# A minibinder against a bacterial HAMP domain-containing protein

A tryptophan is the most distinctive residue of this site on a bacterial HAMP domain-containing protein. It shares a helical surface with phenylalanines, aliphatic side chains and scattered charges.

Target: AILIGLFAMWLTARGVTRPILNVAAMLRNIASGEGDLTKRLDYTGKDELGELAGWFNRFLDKLQPIIRDVKSSVQDARATADQSSEIASQTSAGMQQQFREVDQVATASQE

Starting binder, with four helices: SKKEALAAEKFLSSPEFAEFFEKIFEKLIEEAKKSGKKINDKEFVEIVKEELEELKEEYPELKSFFDKIIKALD

This is the structural model for those sequences.
């Protein structure tokens, strides 16, 4: 009796929860794309899940430009950091050359 | 600021970002079951804003980022 009841519950849970779990998996996939919000829920049912998918897709439409701006700002920050590192490297090399030139002048003046 | 952009990008790559969507979905299902009534788009927006307000408390360094999203929902 218990095994029959558990099996019936399992079949009912699969039939009722499967579309819900599919939508949840799609949301996780969209969110885990490292801010790639170009994907949308493609559930086309005319039921309550279809309406929910529509509301999430409209929310994603509003999120996408905000996330794009964040990514652009990060790119700009990285480009600035790379430029600063290159300037620091060039400055260090130039300072080493100046030290060598000062050494040469100091040595020549002793002669 | 560059610091905010880097923090936001880190959050967007984190599992907490995926959990944000999952919490909204769970709350919608829970609300539908509790009330027995159809959820509307106004209630959806309210739930999203509530989760964003909780994230603002959890990540105060990202307050400006979450405020932008909240404003976009108006």
């Amino acid at each position: 009796a218990i095994l029959i009841g558990l099996f019936a519950m399992w079949l009912t849970a699969r039939g009722v929860t499967r579309p819900i779990l599919n939508v949840a998996a799609m949301l996780r996939n969209i969110a885990s794309g490292e801010g790639d919000l170009t994907k949308r829920l493609d559930y086309t049912g005319k039921d309550e899940l279809g309406e929910l998918a529509g509301w999430f897709n409209r929310f994603l439409d509003k999120l996408q430009p905000i996330i794009r701006d964040v990514k652009s700002s990060v790119q700009d920050a990285r480009a600035t950091a790379d430029q600063s590192s290159e300037i620091a490297s060039q400055t260090s090399a130039g300072m080493q050359q100046q030290f060598r030139e000062v050494d040469q002048v100091a040595t020549a003046s002793q002669e | 600021s560059k610091k905010e952009a880097l923090a936001a990008e880190k959050f967007l790559s984190s599992p907490e970002f995926a959990e944000f969507f999952e919490k909204i979905f769970e709350k919608l299902i829970e609300e539908a079951k509790k009330s027995g009534k159809k959820i509307n788009d106004k209630e959806f927006v309210e739930i999203v804003k509530e989760e964003l307000e909780e994230l603002k408390e959890e990540y105060p360094e990202l307050k400006s980022f979450f405020d932008k999203i909240i404003k976009a929902l108006d």

All structures and binding changes here come from computational prediction, not from experiment. Each variant carries replacements in the binder and is compared with the parent sequence, the best design so far.

## F21L/K38P

F21L/K38P is predicted to be damaging. In helix 2, binder Phe21 reaches target Leu27, Ala31, Phe56, Phe59, Leu60 and Leu63, whereas leucine keeps only Phe56. Proline in the binder's loop gives up Lys38's salt bridge to target Glu51. Either loss could matter, and the parent sequence stays.

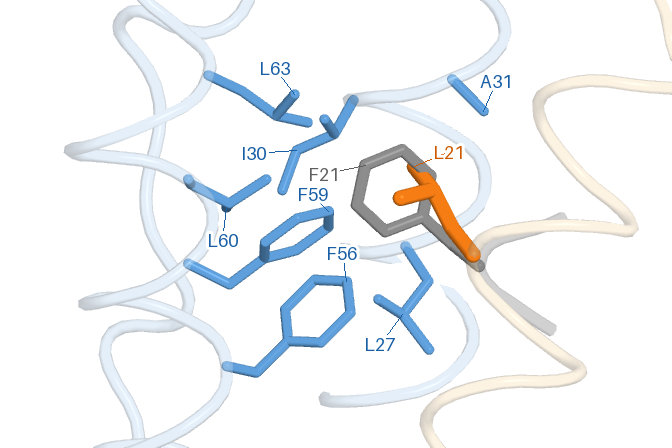
F21L (old side chain gray, new orange) among target residues in blue, including Leu27, Phe56 and Phe59. Only one of the repeated predictions is pictured each time, with dashes for its possible hydrogen bonds; the text counts only contacts that most of the models share.

## K2S/F25L

Predicted affinity is higher with K2S/F25L, which becomes the parent sequence. Serine in helix 1 only grazes target Ala77, where lysine rested. In helix 2, Leu25 keeps target Val23, Ala24, Leu27 and Leu52 but loses Ile20, Leu49 and Phe56. Leucine may fit more comfortably, though the contacts do not explain the gain.

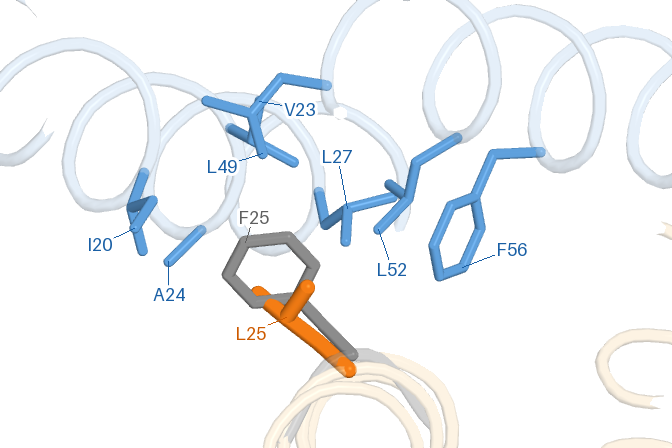
F25L with target Val23, Ala24, Leu27 and Leu52.

## S2G/E22V

S2G/E22V is predicted to be tolerated, without benefit, and is not kept. Glycine, like serine, hardly meets target Ala77. Valine in helix 2 trades Glu22's salt bridge with target Arg28 for nonpolar contact. Binder Glu19 takes over the pairing, perhaps compensating.

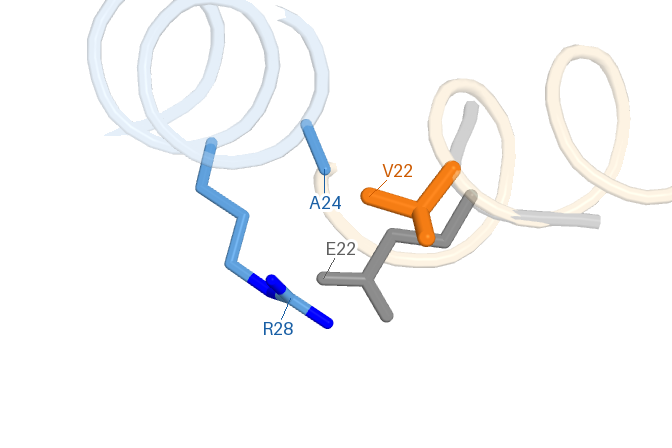
E22V beside target Ala24 and Arg28.

## F17Y/F44N

F17Y/F44N leaves expected affinity about level and is set aside. At position 17 in helix 2, tyrosine exchanges target Ala31, Leu37 and Leu63 for Ile30 and a hydrogen bond to the Gly35 backbone. In helix 3, Asn44 keeps target Trp55 but loses Phe56 and Phe59. The binder also shifts position, so gains and losses may offset each other.

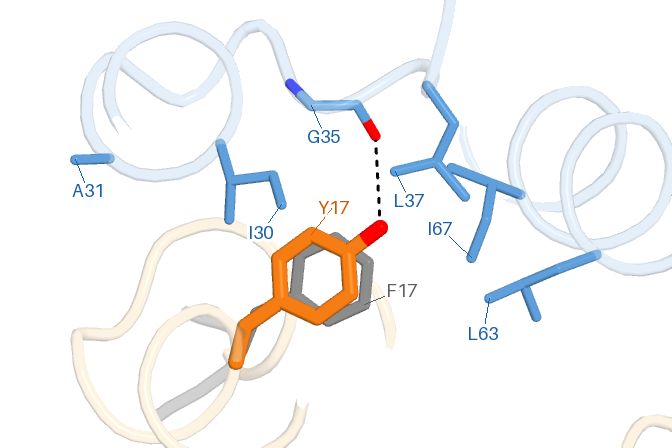
F17Y near target Ile30, Ala31, Gly35 and Leu37.

## E22I/D41E

E22I/D41E is expected to enhance affinity and is carried forward. Binder Ile22 lies against target Ala24 and Arg28, while binder Glu19 again supplies the salt bridge. In helix 3, Glu41 preserves aspartate's contact with target Trp55 and its pairing with Arg58. Isoleucine's reach to Ala24, which valine lacked, may help, but so may glutamate's extra length.

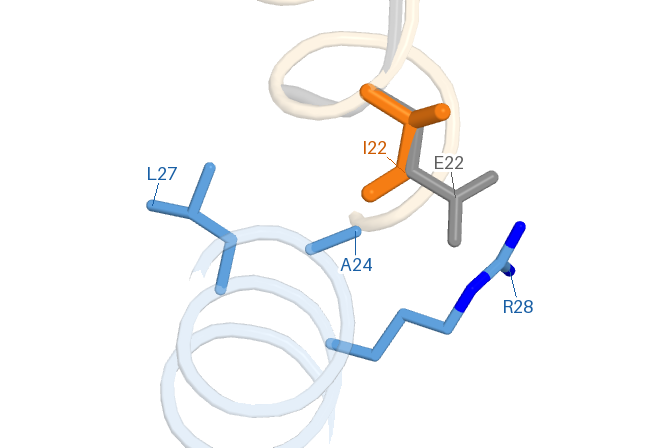
E22I with target Ala24, Leu27 and Arg28.

## E41Y

Predicted affinity hardly changes with E41Y, so glutamate stays. Tyrosine lies against target Trp55 and Arg58 without the salt bridge, and a hydrogen bond between the binder's Ala72 backbone and target Lys62 disappears. Aromatic contact apparently substitutes for charge pairing here.

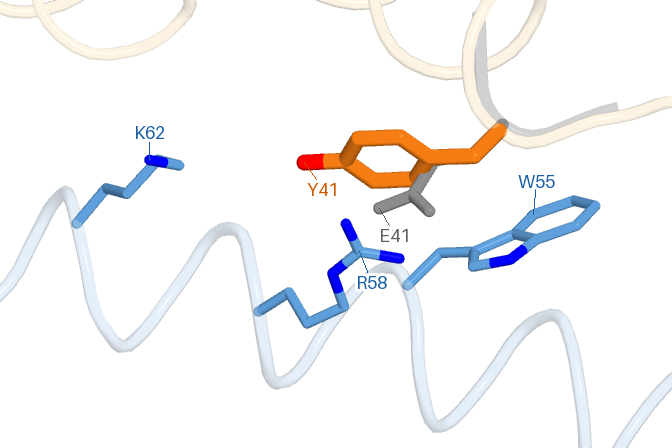
E41Y beside target Trp55, Arg58 and Lys62.

## K38P

K38P alone is predicted to be neutral and is not adopted. Proline removes the loop's salt bridge to target Glu51 and makes no lasting contact. That bridge seems dispensable, which points to F21L as the likelier cause of the earlier loss, although the parent sequence has since changed.

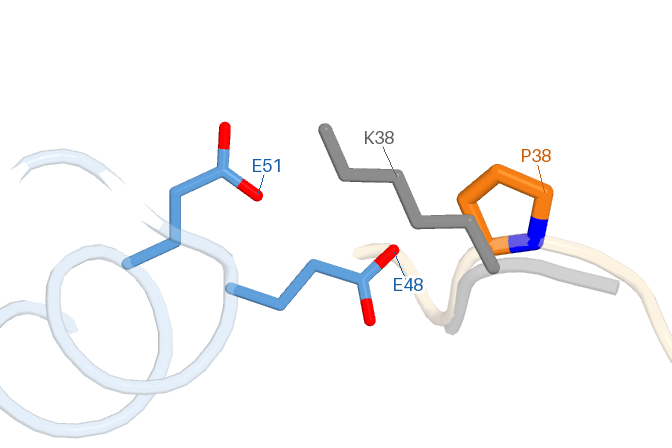
K38P near target Glu48 and Glu51.

## E9L/K68R

For E9L/K68R, computed affinity is much the same, and the parent sequence stands. Leucine in helix 1 keeps Glu9's contact with target Val74 and adds Lys71. In helix 4, Arg68 retains target Ile66 and gains a salt bridge to Asp69. Added contacts evidently need not bring a predicted gain.

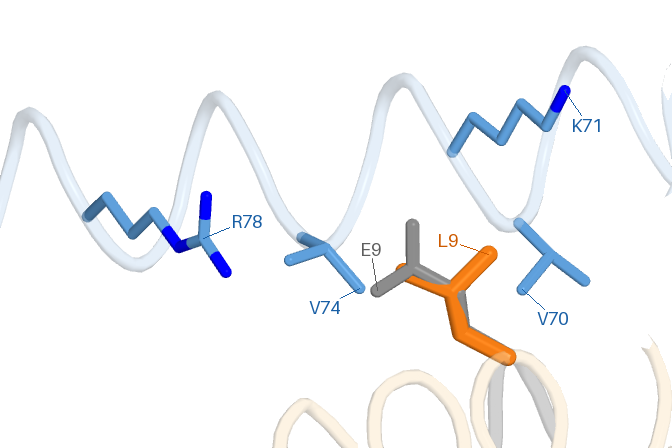
E9L with target Lys71 and Val74.

## E9K/L25E

E9K/L25E is expected to reduce affinity and is dropped. Binder Lys9 still meets target Val74. Binder Glu25, however, abandons target Val23, Ala24, Leu27 and Leu52, touching only Ile20. A carboxylate is costly to bury among nonpolar groups, making L25E the more plausible cause, though it is not tested alone.

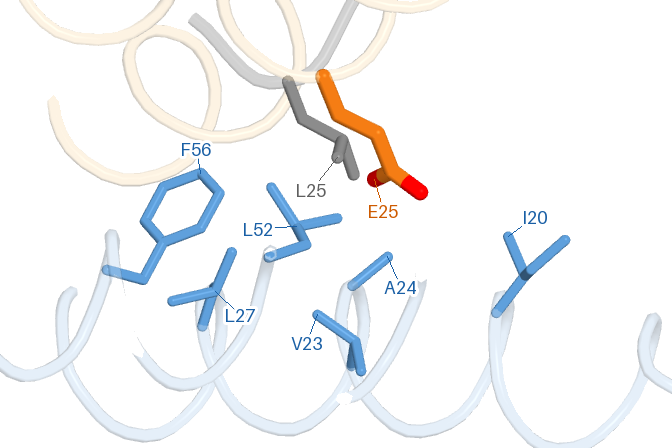
L25E among target Ile20, Val23, Leu27 and Leu52.

## E9L/E26F

The E9L/E26F variant is predicted to be tolerated but no better, and is not retained. Binder Leu9 again adds target Lys71, while binder Leu6 loses Val74. In helix 2, Phe26 reaches target Ile20, where glutamate had no stable partner. Extra nonpolar surface at these edges seems to offer little.

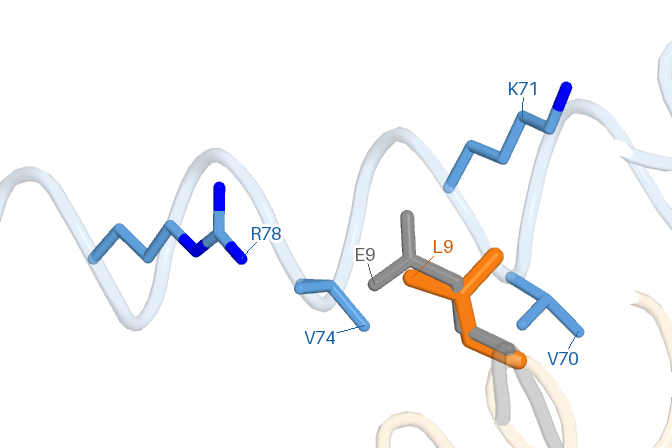
E9L alongside target Val70, Lys71 and Val74.

## F44H/V48Y

Predicted affinity is far lower with F44H/V48Y, which is discarded. In helix 3, His44 keeps target Trp55 and gains Leu52 but loses Phe56 and Phe59. Tyr48 retains valine's contact with target Phe59 and hydrogen-bonds to the Phe56 backbone, while binder Phe17 and Phe21 both lose target Ala31. Since the Asn44 variant also lost both phenylalanines without a predicted penalty, crowding by Tyr48 is a reasonable but unproven explanation.

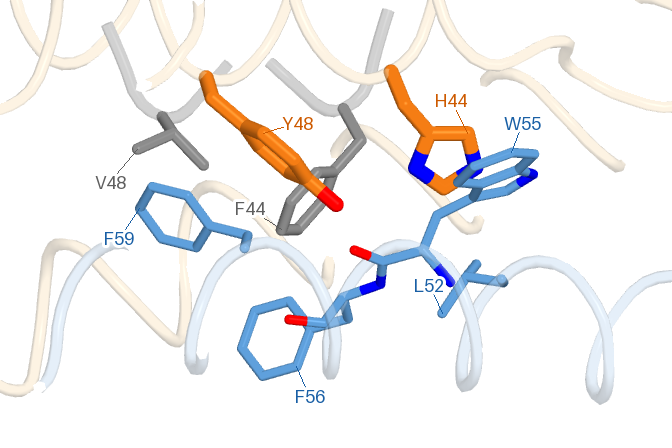
F44H/V48Y facing target Leu52, Trp55, Phe56 and Phe59.

## L6F/I39L

L6F/I39L has little effect on modelled affinity and is left behind. In helix 1, Phe6 adds target Ala77 to leucine's contact with Val74. In the loop, Leu39 only brushes target Trp55, which isoleucine leaned against. These small changes may cancel, or both may be unimportant.

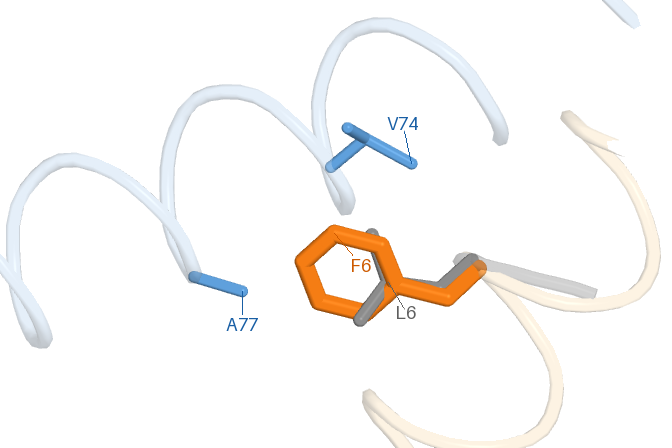
L6F next to target Val74 and Ala77.

## E19D/K38P

E19D/K38P is predicted to make no real difference, so the parent sequence remains. The shorter Asp19 in helix 2 loses the salt bridge to target Arg28. Binder Pro38 loses the one to target Glu51 and merely skims Glu48. Neither pairing appears essential, perhaps because water competes for these charges.

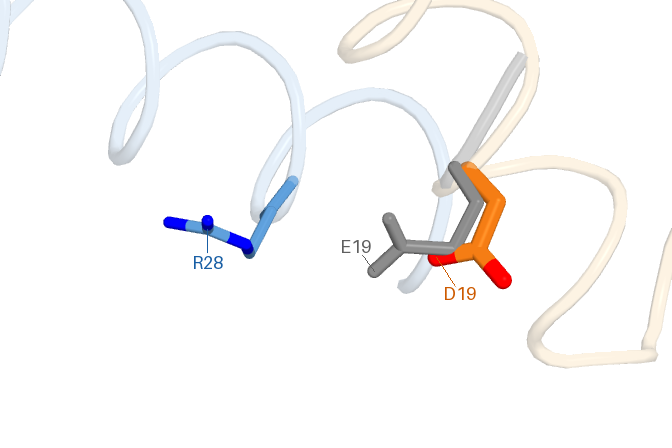
E19D near target Arg28.

## I29L

Expected affinity holds steady with I29L, which is not kept. Both isomers touch target Ile20 from helix 2, suggesting that branching matters little here. Elsewhere, binder Leu28 gains target Trp55, and the binder's Ala72 backbone loses its hydrogen bond to target Lys62.

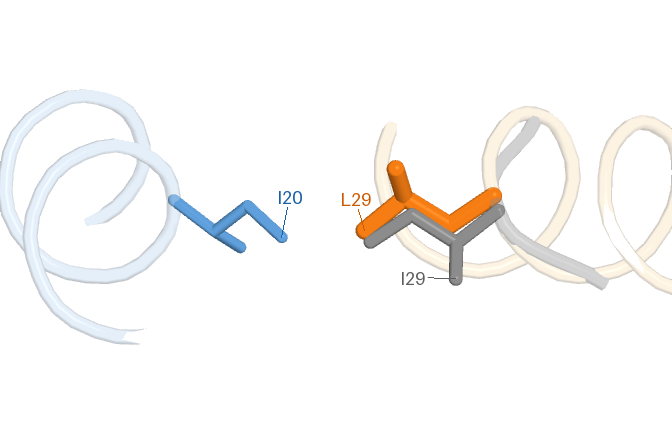
I29L beside target Ile20.

## F21W/K68M

F21W/K68M is predicted to be severely damaging and is rejected. Binder Trp21 keeps target Leu27, Phe56 and Phe59 but loses Ala31 and Leu60. Nearby, binder Phe17 loses target Leu37 and Leu63, and binder Phe20 loses target Phe59. Binder Met68 touches target Ile66 just as lysine did, so the likelier explanation is an indole too bulky for its pocket.

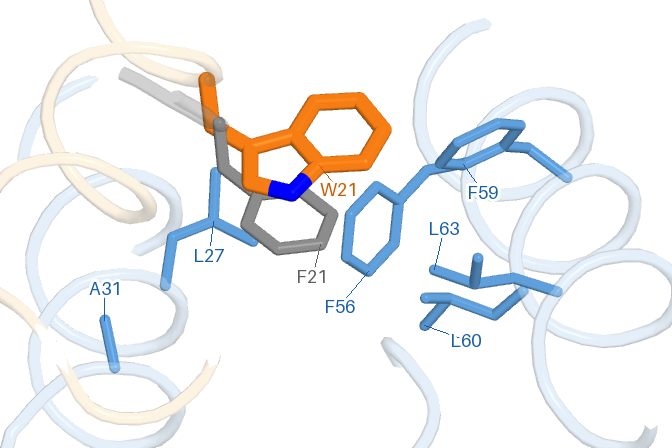
F21W among target Leu27, Ala31, Phe56, Phe59 and Leu60.

## L12Y

L12Y is predicted to be advantageous and becomes the parent sequence. In helix 1, leucine touched only target Ile67. Tyrosine keeps that contact and extends to Val70, Lys71 and the loop residues Glu34 and Gly35, while binder Phe65 gains target Ile67. This lone replacement earns the credit, probably because its ring spans the space between the target's helix and loop.

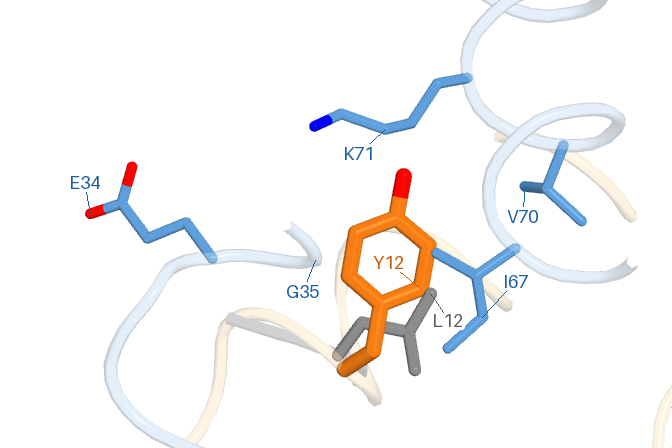
L12Y with target Glu34, Gly35, Ile67, Val70 and Lys71.

## What this target wants from a binder

The best design combines K2S/L12Y/E22I/F25L/D41E. It has a confidently modelled interface and far higher predicted affinity than the starting binder.

Final binder: SSKEALAAEKFYSSPEFAEFFIKILEKLIEEAKKSGKKINEKEFVEIVKEELEELKEEYPELKSFFDKIIKALD

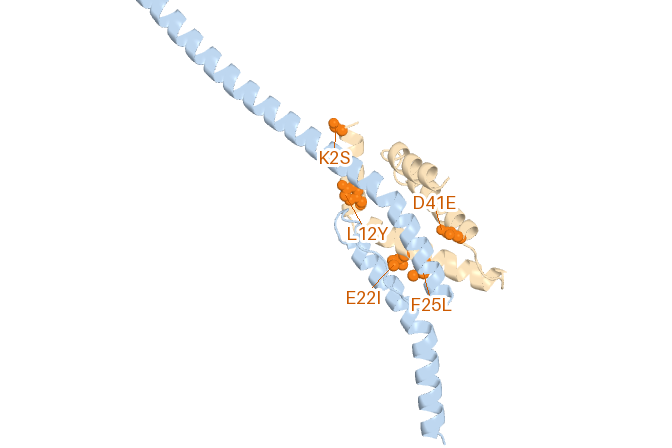
The final complex, with the target pale blue, the binder pale orange and side chains that differ from the start as orange spheres.

The predictions favor a closely fitted nonpolar core around target Leu27, Phe56 and Phe59. Phenylalanine suits binder position 21, where variants with a smaller or larger side chain both fare worse, and leucine suits position 25. Binder Phe17, Phe44, Val48, Phe65 and Ile69 extend this surface, although the pair at 17 and 44 can tolerate change.

Beside the core, tyrosine at binder position 12 has the clearest individual support. Ile22 against target Ala24 and Arg28 is favored together with Glu41, and position 41 accepts either glutamate or tyrosine against target Trp55 and Arg58.

The salt bridges from binder positions 19 and 38 appear optional, and extra nonpolar contact at 6, 9 or 26 brings no predicted gain in the combinations tried. The predictions argue against resizing binder Phe21, placing a charge at 25, or combining His44 with Tyr48, though each warning rests on paired replacements.